# Design review of a minibinder against a MaoC-like domain-containing protein

Target, a MaoC-like domain-containing protein from Gammaproteobacteria: MAPNKPRLEQAVTLSQQDFDRFAEISGDHNPIHVDPQYASVTRFGATVSHGMLLFSHLRALIARSWPGATLSMQELMFPAPAYADEALTVIVEARQPDDLFTTRVVKADGSVCLEGRARIHIAEENTP

Starting binder, 63 residues: ENKWIEFEFEGDFIYVSIGNNRIKIPKKLPPKEIYAKILKFFKENKVKVYDFSDDGPLFLSDI

Modelled complex:
Amino acid sequence: MAPNKPRLEQAVTLSQQDFDRFAEISGDHNPIHVDPQYASVTRFGATVSHGMLLFSHLRALIARSWPGATLSMQELMFPAPAYADEALTVIVEARQPDDLFTTRVVKADGSVCLEGRARIHIAEENTP
Amino acid sequence: ENKWIEFEFEGDFIYVSIGNNRIKIPKKLPPKEIYAKILKFFKENKVKVYDFSDDGPLFLSDI
Repeated sequence: MAPNKPRLEQAVTLSQQDFDRFAEISGDHNPIHVDPQYASVTRFGATVSHGMLLFSHLRALIARSWPGATLSMQELMFPAPAYADEALTVIVEARQPDDLFTTRVVKADGSVCLEGRARIHIAEENTP
Repeated sequence: ENKWIEFEFEGDFIYVSIGNNRIKIPKKLPPKEIYAKILKFFKENKVKVYDFSDDGPLFLSDI
């Protein structure tokens, strides 16, 4: 296999504790994220992640994988919810032009929890 | 169908766009204030991402 395009992939599983911690950091305590009893009677049936928590994991993967990189633009859409204790995969793939990447968070069944494009400026020493 | 949200990170500012509307938020603000401004922006524009909830904009209000 020829790795001629940068691709990052990381498995992530979020817990209810992760949701609760993000609510405290962000100030967003919407009960759909932090109250399992409330969430259980919604169409979701259980608590769901903040969309920005998913985005935070995407940003962390970029920063960890490409030290010194800057993110200048990010388009986001959140097509499907992410539940606590689900196996998620964060994916960043190079596109054209060379500083444009597709970014996704997907479930094991292929459902997309986060999608969009990012413009990432990778430091010269890390350029693949 | 969902609406796209665009974030731009330039200089000391975060820019958030939905359709033709755009706000500018200083990066130095505390995270809670940044999130509050984004949430207010979503409410003011009545832009909803309804793919998760019939009760209102789920993950936009969750920022």

The site centred on a target strand running from Leu71 to Met77. The binder's first strand paired with it through backbone hydrogen bonds, from Ile5, Phe7 and Phe9 to target Leu76, Gln74 and Ser72 respectively. Nearby, Lys32 and Tyr35 of the binder's first helix met the target helix spanning Phe22 to Ser26. All structures and binding effects here are model predictions, and experiments might show something different.

## Asp51→Gly

The first candidate changed a binder loop aspartate that had no stable contact with the target. Predicted affinity increased, making this the current lead. Gly51 only grazed target Ile32, so the gain may have come from losing a charge or freeing the loop's backbone.

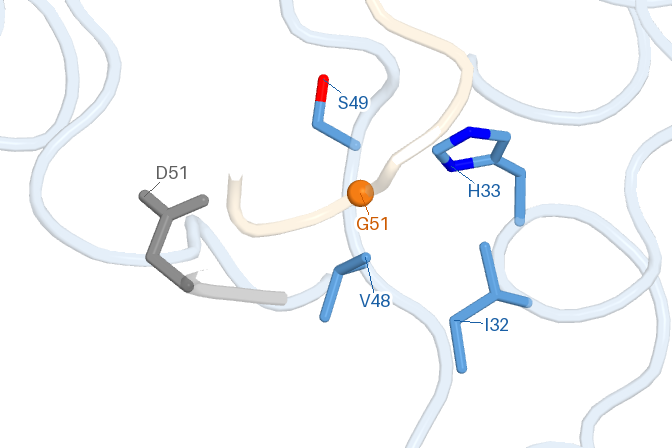
Asp51→Gly near target Ile32, His33, Val48 and Ser49 (blue), with the old residue gray, the new one orange and the old binder overlaid on the new pose. The close-ups each come from a single predicted structure, whose polar contacts are dashed; some don't hold up in repeat predictions, and the text doesn't count them.

## Glu8→Ala + Asp54→Leu

Glu8, in the binder's pairing strand, lightly brushed target Ser72 and Met73, while loop residue Asp54 made no lasting contact. Predicted binding was reduced, and both changes were dropped. Ala8 kept the faint contacts and Leu54 found no partner. The binder shifted, and its Tyr35 gained a hydrogen bond to target Asp28, but the contacts did not explain the loss.

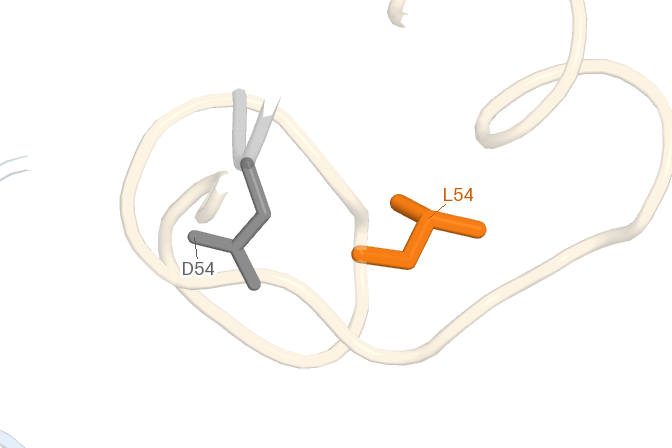
Asp54→Leu, with the old binder overlaid on the new pose and no target residue near enough to draw.

## Tyr35→Thr + Asp55→Lys

On the binder helix, Tyr35 rested against target Phe22 and Ser26; the binder's loop residue Asp55 had no regular partner. Predicted affinity decreased. In a shifted pose, Thr35 touched target Ser26 and hydrogen-bonded to its backbone but did not reach Phe22, while Lys55 stayed unengaged. Losing the aromatic contact was a plausible cause, although the charge reversal could also have contributed.

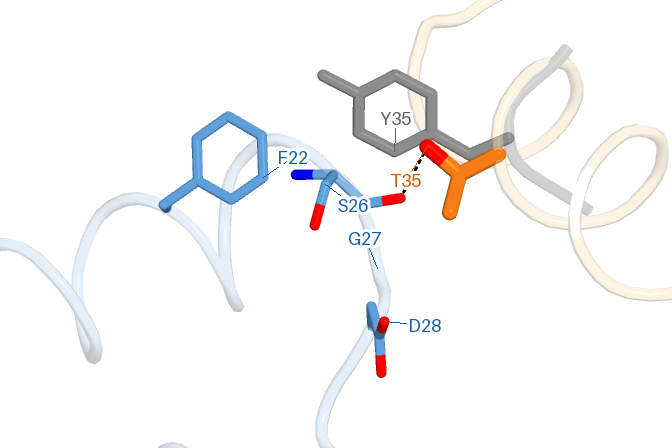
Tyr35→Thr beside target Phe22, Ser26, Gly27 and Asp28.

## Tyr35→Trp

This candidate put a larger ring in place of the tyrosine lying on target Phe22 and Ser26. The change was expected to reduce affinity and was not kept. Trp35 held both contacts and added target Met52, but binder Phe9 lost target Phe55 and binder Lys32 lost target Gly27. Accommodating the extra bulk may have loosened the fit elsewhere.

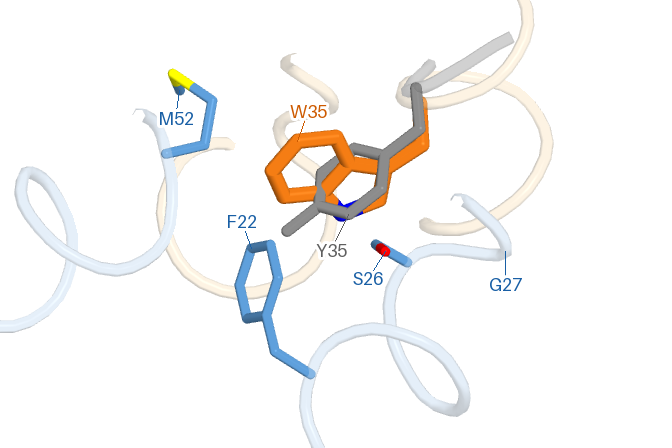
Tyr35→Trp with target Phe22, Ser26, Gly27 and Met52.

## Phe9→Leu + Asp55→Ser

Besides pairing with the backbone of target Ser72, binder Phe9 set its ring against target Phe55 and Leu71. Binder Asp55 had no steady contact. Predicted binding was reduced, and the candidate could not be placed reliably on the target. Leucine may have filled the hydrophobic patch less well than a flat ring, but the two changes were not separated.

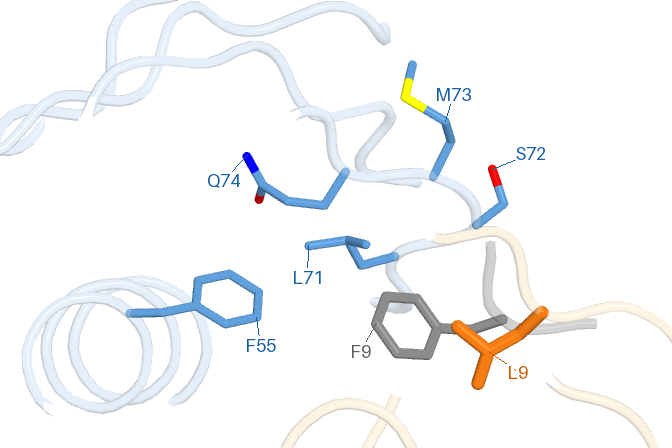
Phe9→Leu near target Phe55 and Leu71 through Gln74.

## Phe52→Tyr + Phe59→Tyr

Two binder loop phenylalanines each received a hydroxyl group. Phe52 had skimmed target Asn30, and Phe59 had no consistent contact. Predicted binding was improved, and the pair joined Gly51 in the current lead.

Neither tyrosine held on to the target. The pose moved, however, bringing binder Ile5 against target Phe78 and giving binder Ile63 a backbone hydrogen bond to target His33. The benefit was probably indirect, perhaps through how the more polar loop settled, and could not be assigned to either change.

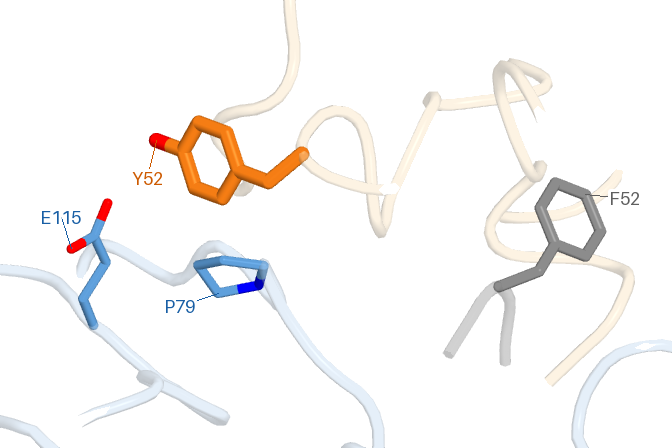
Phe52→Tyr with target Pro79 and Glu115, the old binder superimposed on the new pose.

## Tyr35→Arg

In the current lead, binder Tyr35 touched target Phe22, Ser26 and Met52. With arginine in its place, predicted affinity decreased sharply, and no dependable pose emerged. A flexible, charged side chain was probably a poor substitute for a ring on this largely nonpolar surface.

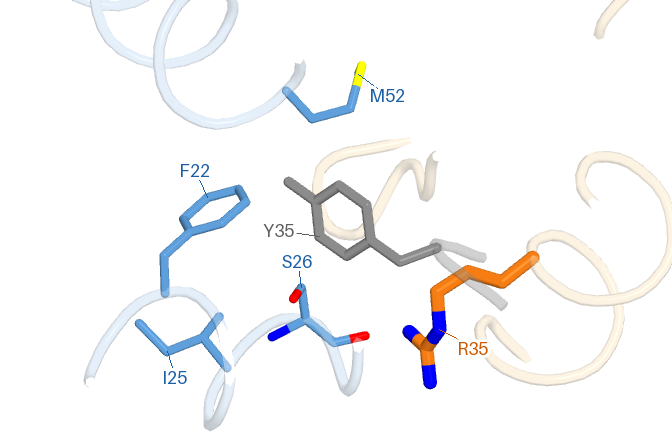
Tyr35→Arg beside target Phe22, Ile25, Ser26 and Met52.

## Glu6→Lys + Tyr35→Arg

The same arginine was combined with a change at binder Glu6, a strand residue lying against target Met73 and near the like charge of target Glu75. Predicted binding was reduced relative to the current lead, which stayed in place.

Lys6 contacted both Met73 and Glu75, while Arg35 only brushed target Ile25 and Ser26. The shifted binder gained loop contacts, but its Phe9 lost target Phe55 and its Lys32 lost target Glu24 and Ile25. The setback was smaller than with Arg35 alone, suggesting that Lys6 compensated in part by relieving charge repulsion.

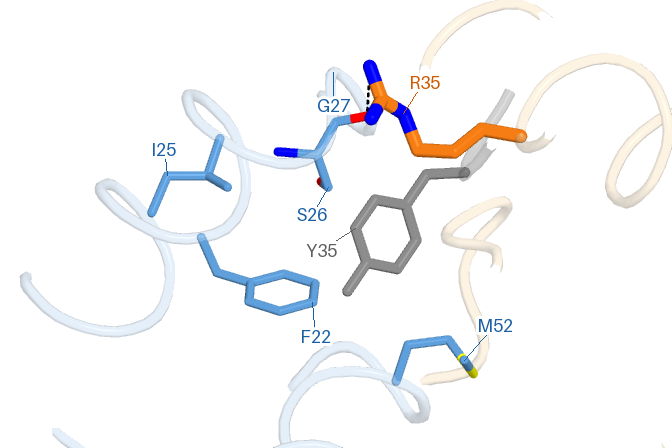
Tyr35→Arg in the paired change, with target Phe22, Ile25, Ser26, Gly27 and Met52.

## Phe7→Ile

Binder Phe7, in the pairing strand, nestled among target Met52, Phe55 and Leu76. Isoleucine left predicted binding essentially unchanged, so the current lead kept phenylalanine. Ile7 lost Met52 but retained the other two and the backbone bond to target Gln74. New contacts from binder Ile5, Glu8 and Phe9, to target Leu76, Met73 and Arg59 respectively, may have made up the difference.

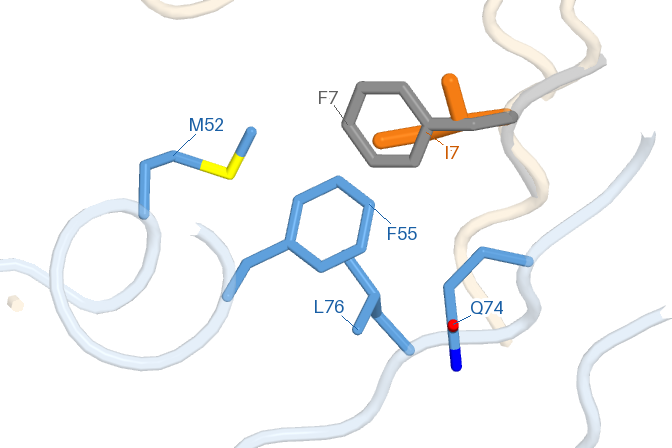
Phe7→Ile among target Met52, Phe55, Gln74 and Leu76.

## Phe9→His + Phe42→Pro

This candidate altered binder Phe9, which lay on target Phe55 and Leu71, and binder Phe42, a helix residue then without a stable target contact. A large decrease in predicted affinity followed, and the binding pose was uncertain. Histidine is polar for such a hydrophobic patch, and proline tends to disrupt helices, so either or both could have been responsible.

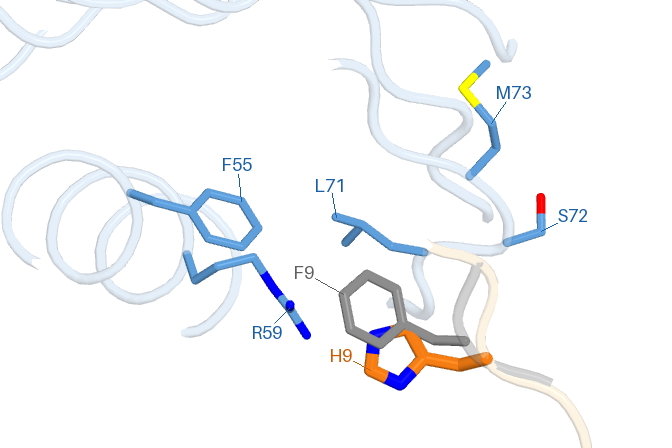
Phe9→His with target Phe55, Arg59, Leu71, Ser72 and Met73.

## Phe7→Val

Valine next replaced the binder ring that touched target Met52, Phe55 and Leu76. Predicted affinity stayed about level, and the change was not adopted. Val7 kept only the backbone bond to target Gln74, while its strand neighbours gained the same contacts seen with isoleucine. Both residues are β-branched and suit strands, so backbone pairing may have mattered more here than side-chain size.

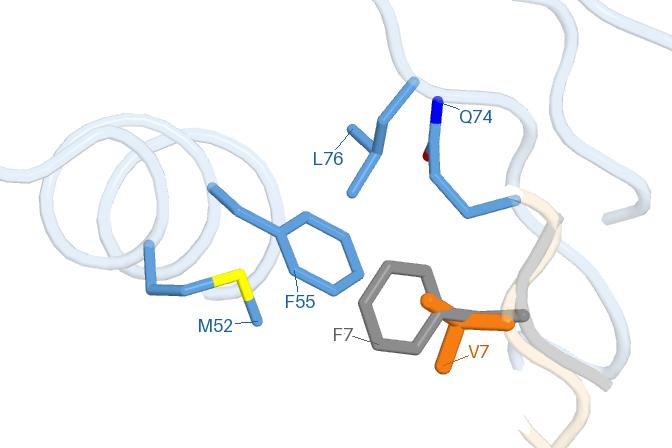
Phe7→Val with target Met52, Phe55, Gln74 and Leu76.

## Trp4→Leu + Ile5→Leu

Just before the binder strand, Trp4 spread across target Glu75, Leu76, Met77, Glu115 and Gly116. Its neighbour Ile5 paired with target Leu76 and touched Phe78. The two leucines were expected to reduce affinity.

Leu4 reached only Glu75 and Met77, and Leu5 kept its backbone bond but leaned on Leu76 instead of Phe78. The pose shifted, and binder Leu58 lost target Phe44. Losing the broad indole ring was a likely cause, though it was not tested alone.

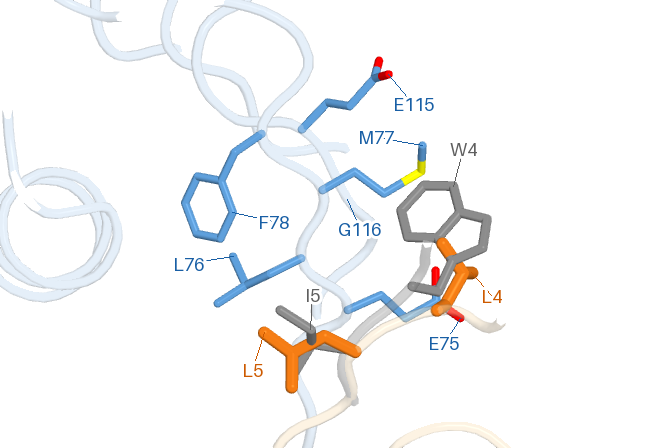
Trp4→Leu + Ile5→Leu beside target Glu75 through Phe78, Glu115 and Gly116.

## Gly51→Glu

An acidic side chain returned to binder position 51, where glycine had been in slight contact with target Pro79. Predicted affinity decreased, and Gly51 stayed. Glu51 found no lasting partner. Binder Val49 lost target Phe78, while binder Ile63 gained that contact and lost its bond to target His33. Both acids had now fared worse than glycine, consistent with a loop that favored flexibility or the absence of negative charge here.

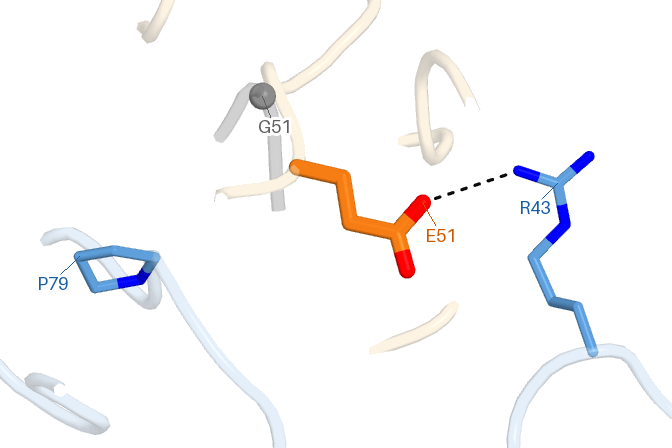
Gly51→Glu near target Arg43 and Pro79.

## Glu6→His + Phe9→Asn

Two binder strand residues changed: Glu6, beside target Met73 and Glu75, and Phe9, against target Phe55 and Leu71. Predicted binding was greatly reduced.

His6 touched Met73 and Glu75. Asn9 hydrogen-bonded to the backbone of target Leu71 and still paired with Ser72, but the ring's hydrophobic contacts were gone. As the pose moved, binder Phe7 lost target Met52 and binder Ile63 lost its bond to target His33. Every candidate lacking Phe9 had suffered, which implicated the ring, although each carried a second change.

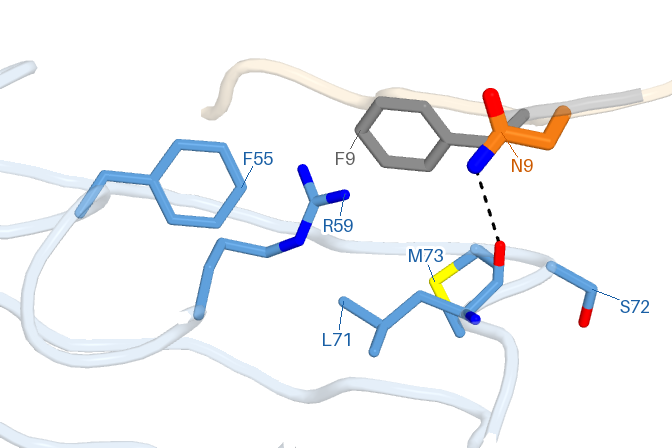
Phe9→Asn with target Phe55, Arg59, Leu71, Ser72 and Met73.

## Trp4→Met + Tyr50→Leu

Binder Trp4 covered target Glu75 to Met77, Glu115 and Gly116. In another binder loop, Tyr50 lay against target Phe44 and Phe78 to Pro81, with a backbone bond to Phe78. Replacing both decreased predicted affinity.

Met4, like leucine before it, reached only Glu75 and Met77, and Leu50 held no steady contact. Binder Leu58 and Ile63 also lost their links to target Phe44 and His33 respectively. The cost could have come from reduced coverage at position 4, the disengaged loop, or both.

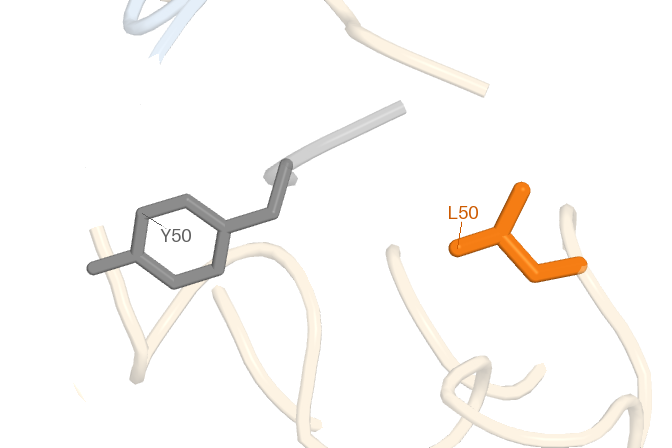
Tyr50→Leu, with the old binder superimposed on the new pose and no target residue within drawing range.

## Glu6→Lys + Tyr50→Gly

This candidate reversed the charge of binder Glu6, near target Met73 and Glu75, and removed the Tyr50 ring from target Phe44 and the Phe78 to Pro81 loop. Predicted affinity increased, and both changes entered the current lead.

Lys6 contacted Met73 and Glu75. Gly50 formed backbone hydrogen bonds with both target Phe78 and Pro79, although binder Ile63 lost its bond to target His33. Lysine probably eased repulsion, and glycine may have let the two backbones approach more closely, but their shares of the gain were not separated.

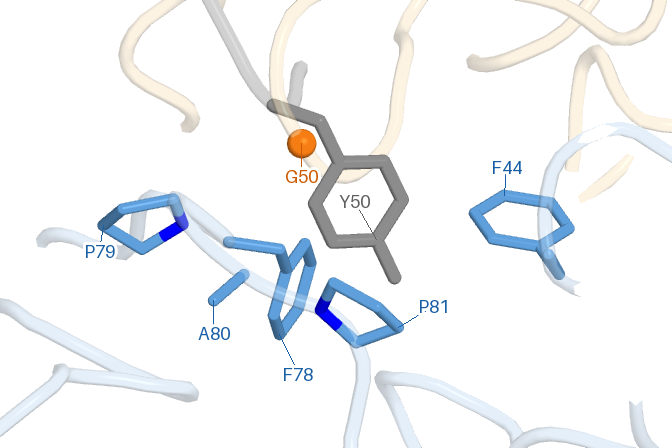
Tyr50→Gly beside target Phe44, Phe78, Pro79, Ala80 and Pro81.

## Glu6→Lys + Tyr50→Gly + Asp51→Gly + Phe52→Tyr + Phe59→Tyr

These accumulated changes gave the best design overall. Its predicted binding was greatly improved over the start, and its interface was modelled with confidence.

Final binder: ENKWIKFEFEGDFIYVSIGNNRIKIPKKLPPKEIYAKILKFFKENKVKVGGYSDDGPLYLSDI

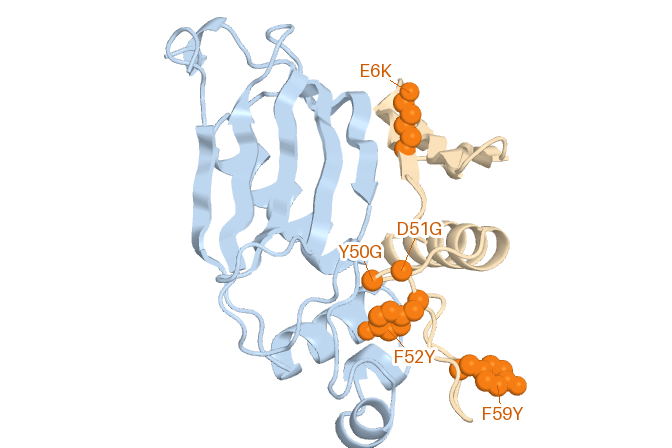
The final complex, with the target pale blue, the binder pale orange and side chains that differ from the start as orange spheres.

The predictions favored a binder that paired its strand with target Ser72, Gln74 and Leu76 and carried an aromatic residue at each end: Trp4 over target Met77, Glu115 and Gly116, and Phe9 on target Phe55 and Leu71. Support for both came from paired changes. Between them, binder position 7 tolerated smaller branched hydrophobic residues, and lysine at position 6 appeared to suit target Glu75.

On the binder helix, tyrosine at position 35 was the best side chain tried against target Phe22, Ser26 and Met52. Beside target Phe78 and Pro79, the predictions favored glycine at binder position 51 and, in combination with Lys6, at position 50. They argued against acids at 51, smaller or more polar replacements at 4 and 9, and bulkier or charged residues at 35. Candidates that traded the ring at 9 or 35 for a hydrogen bond also lost predicted affinity.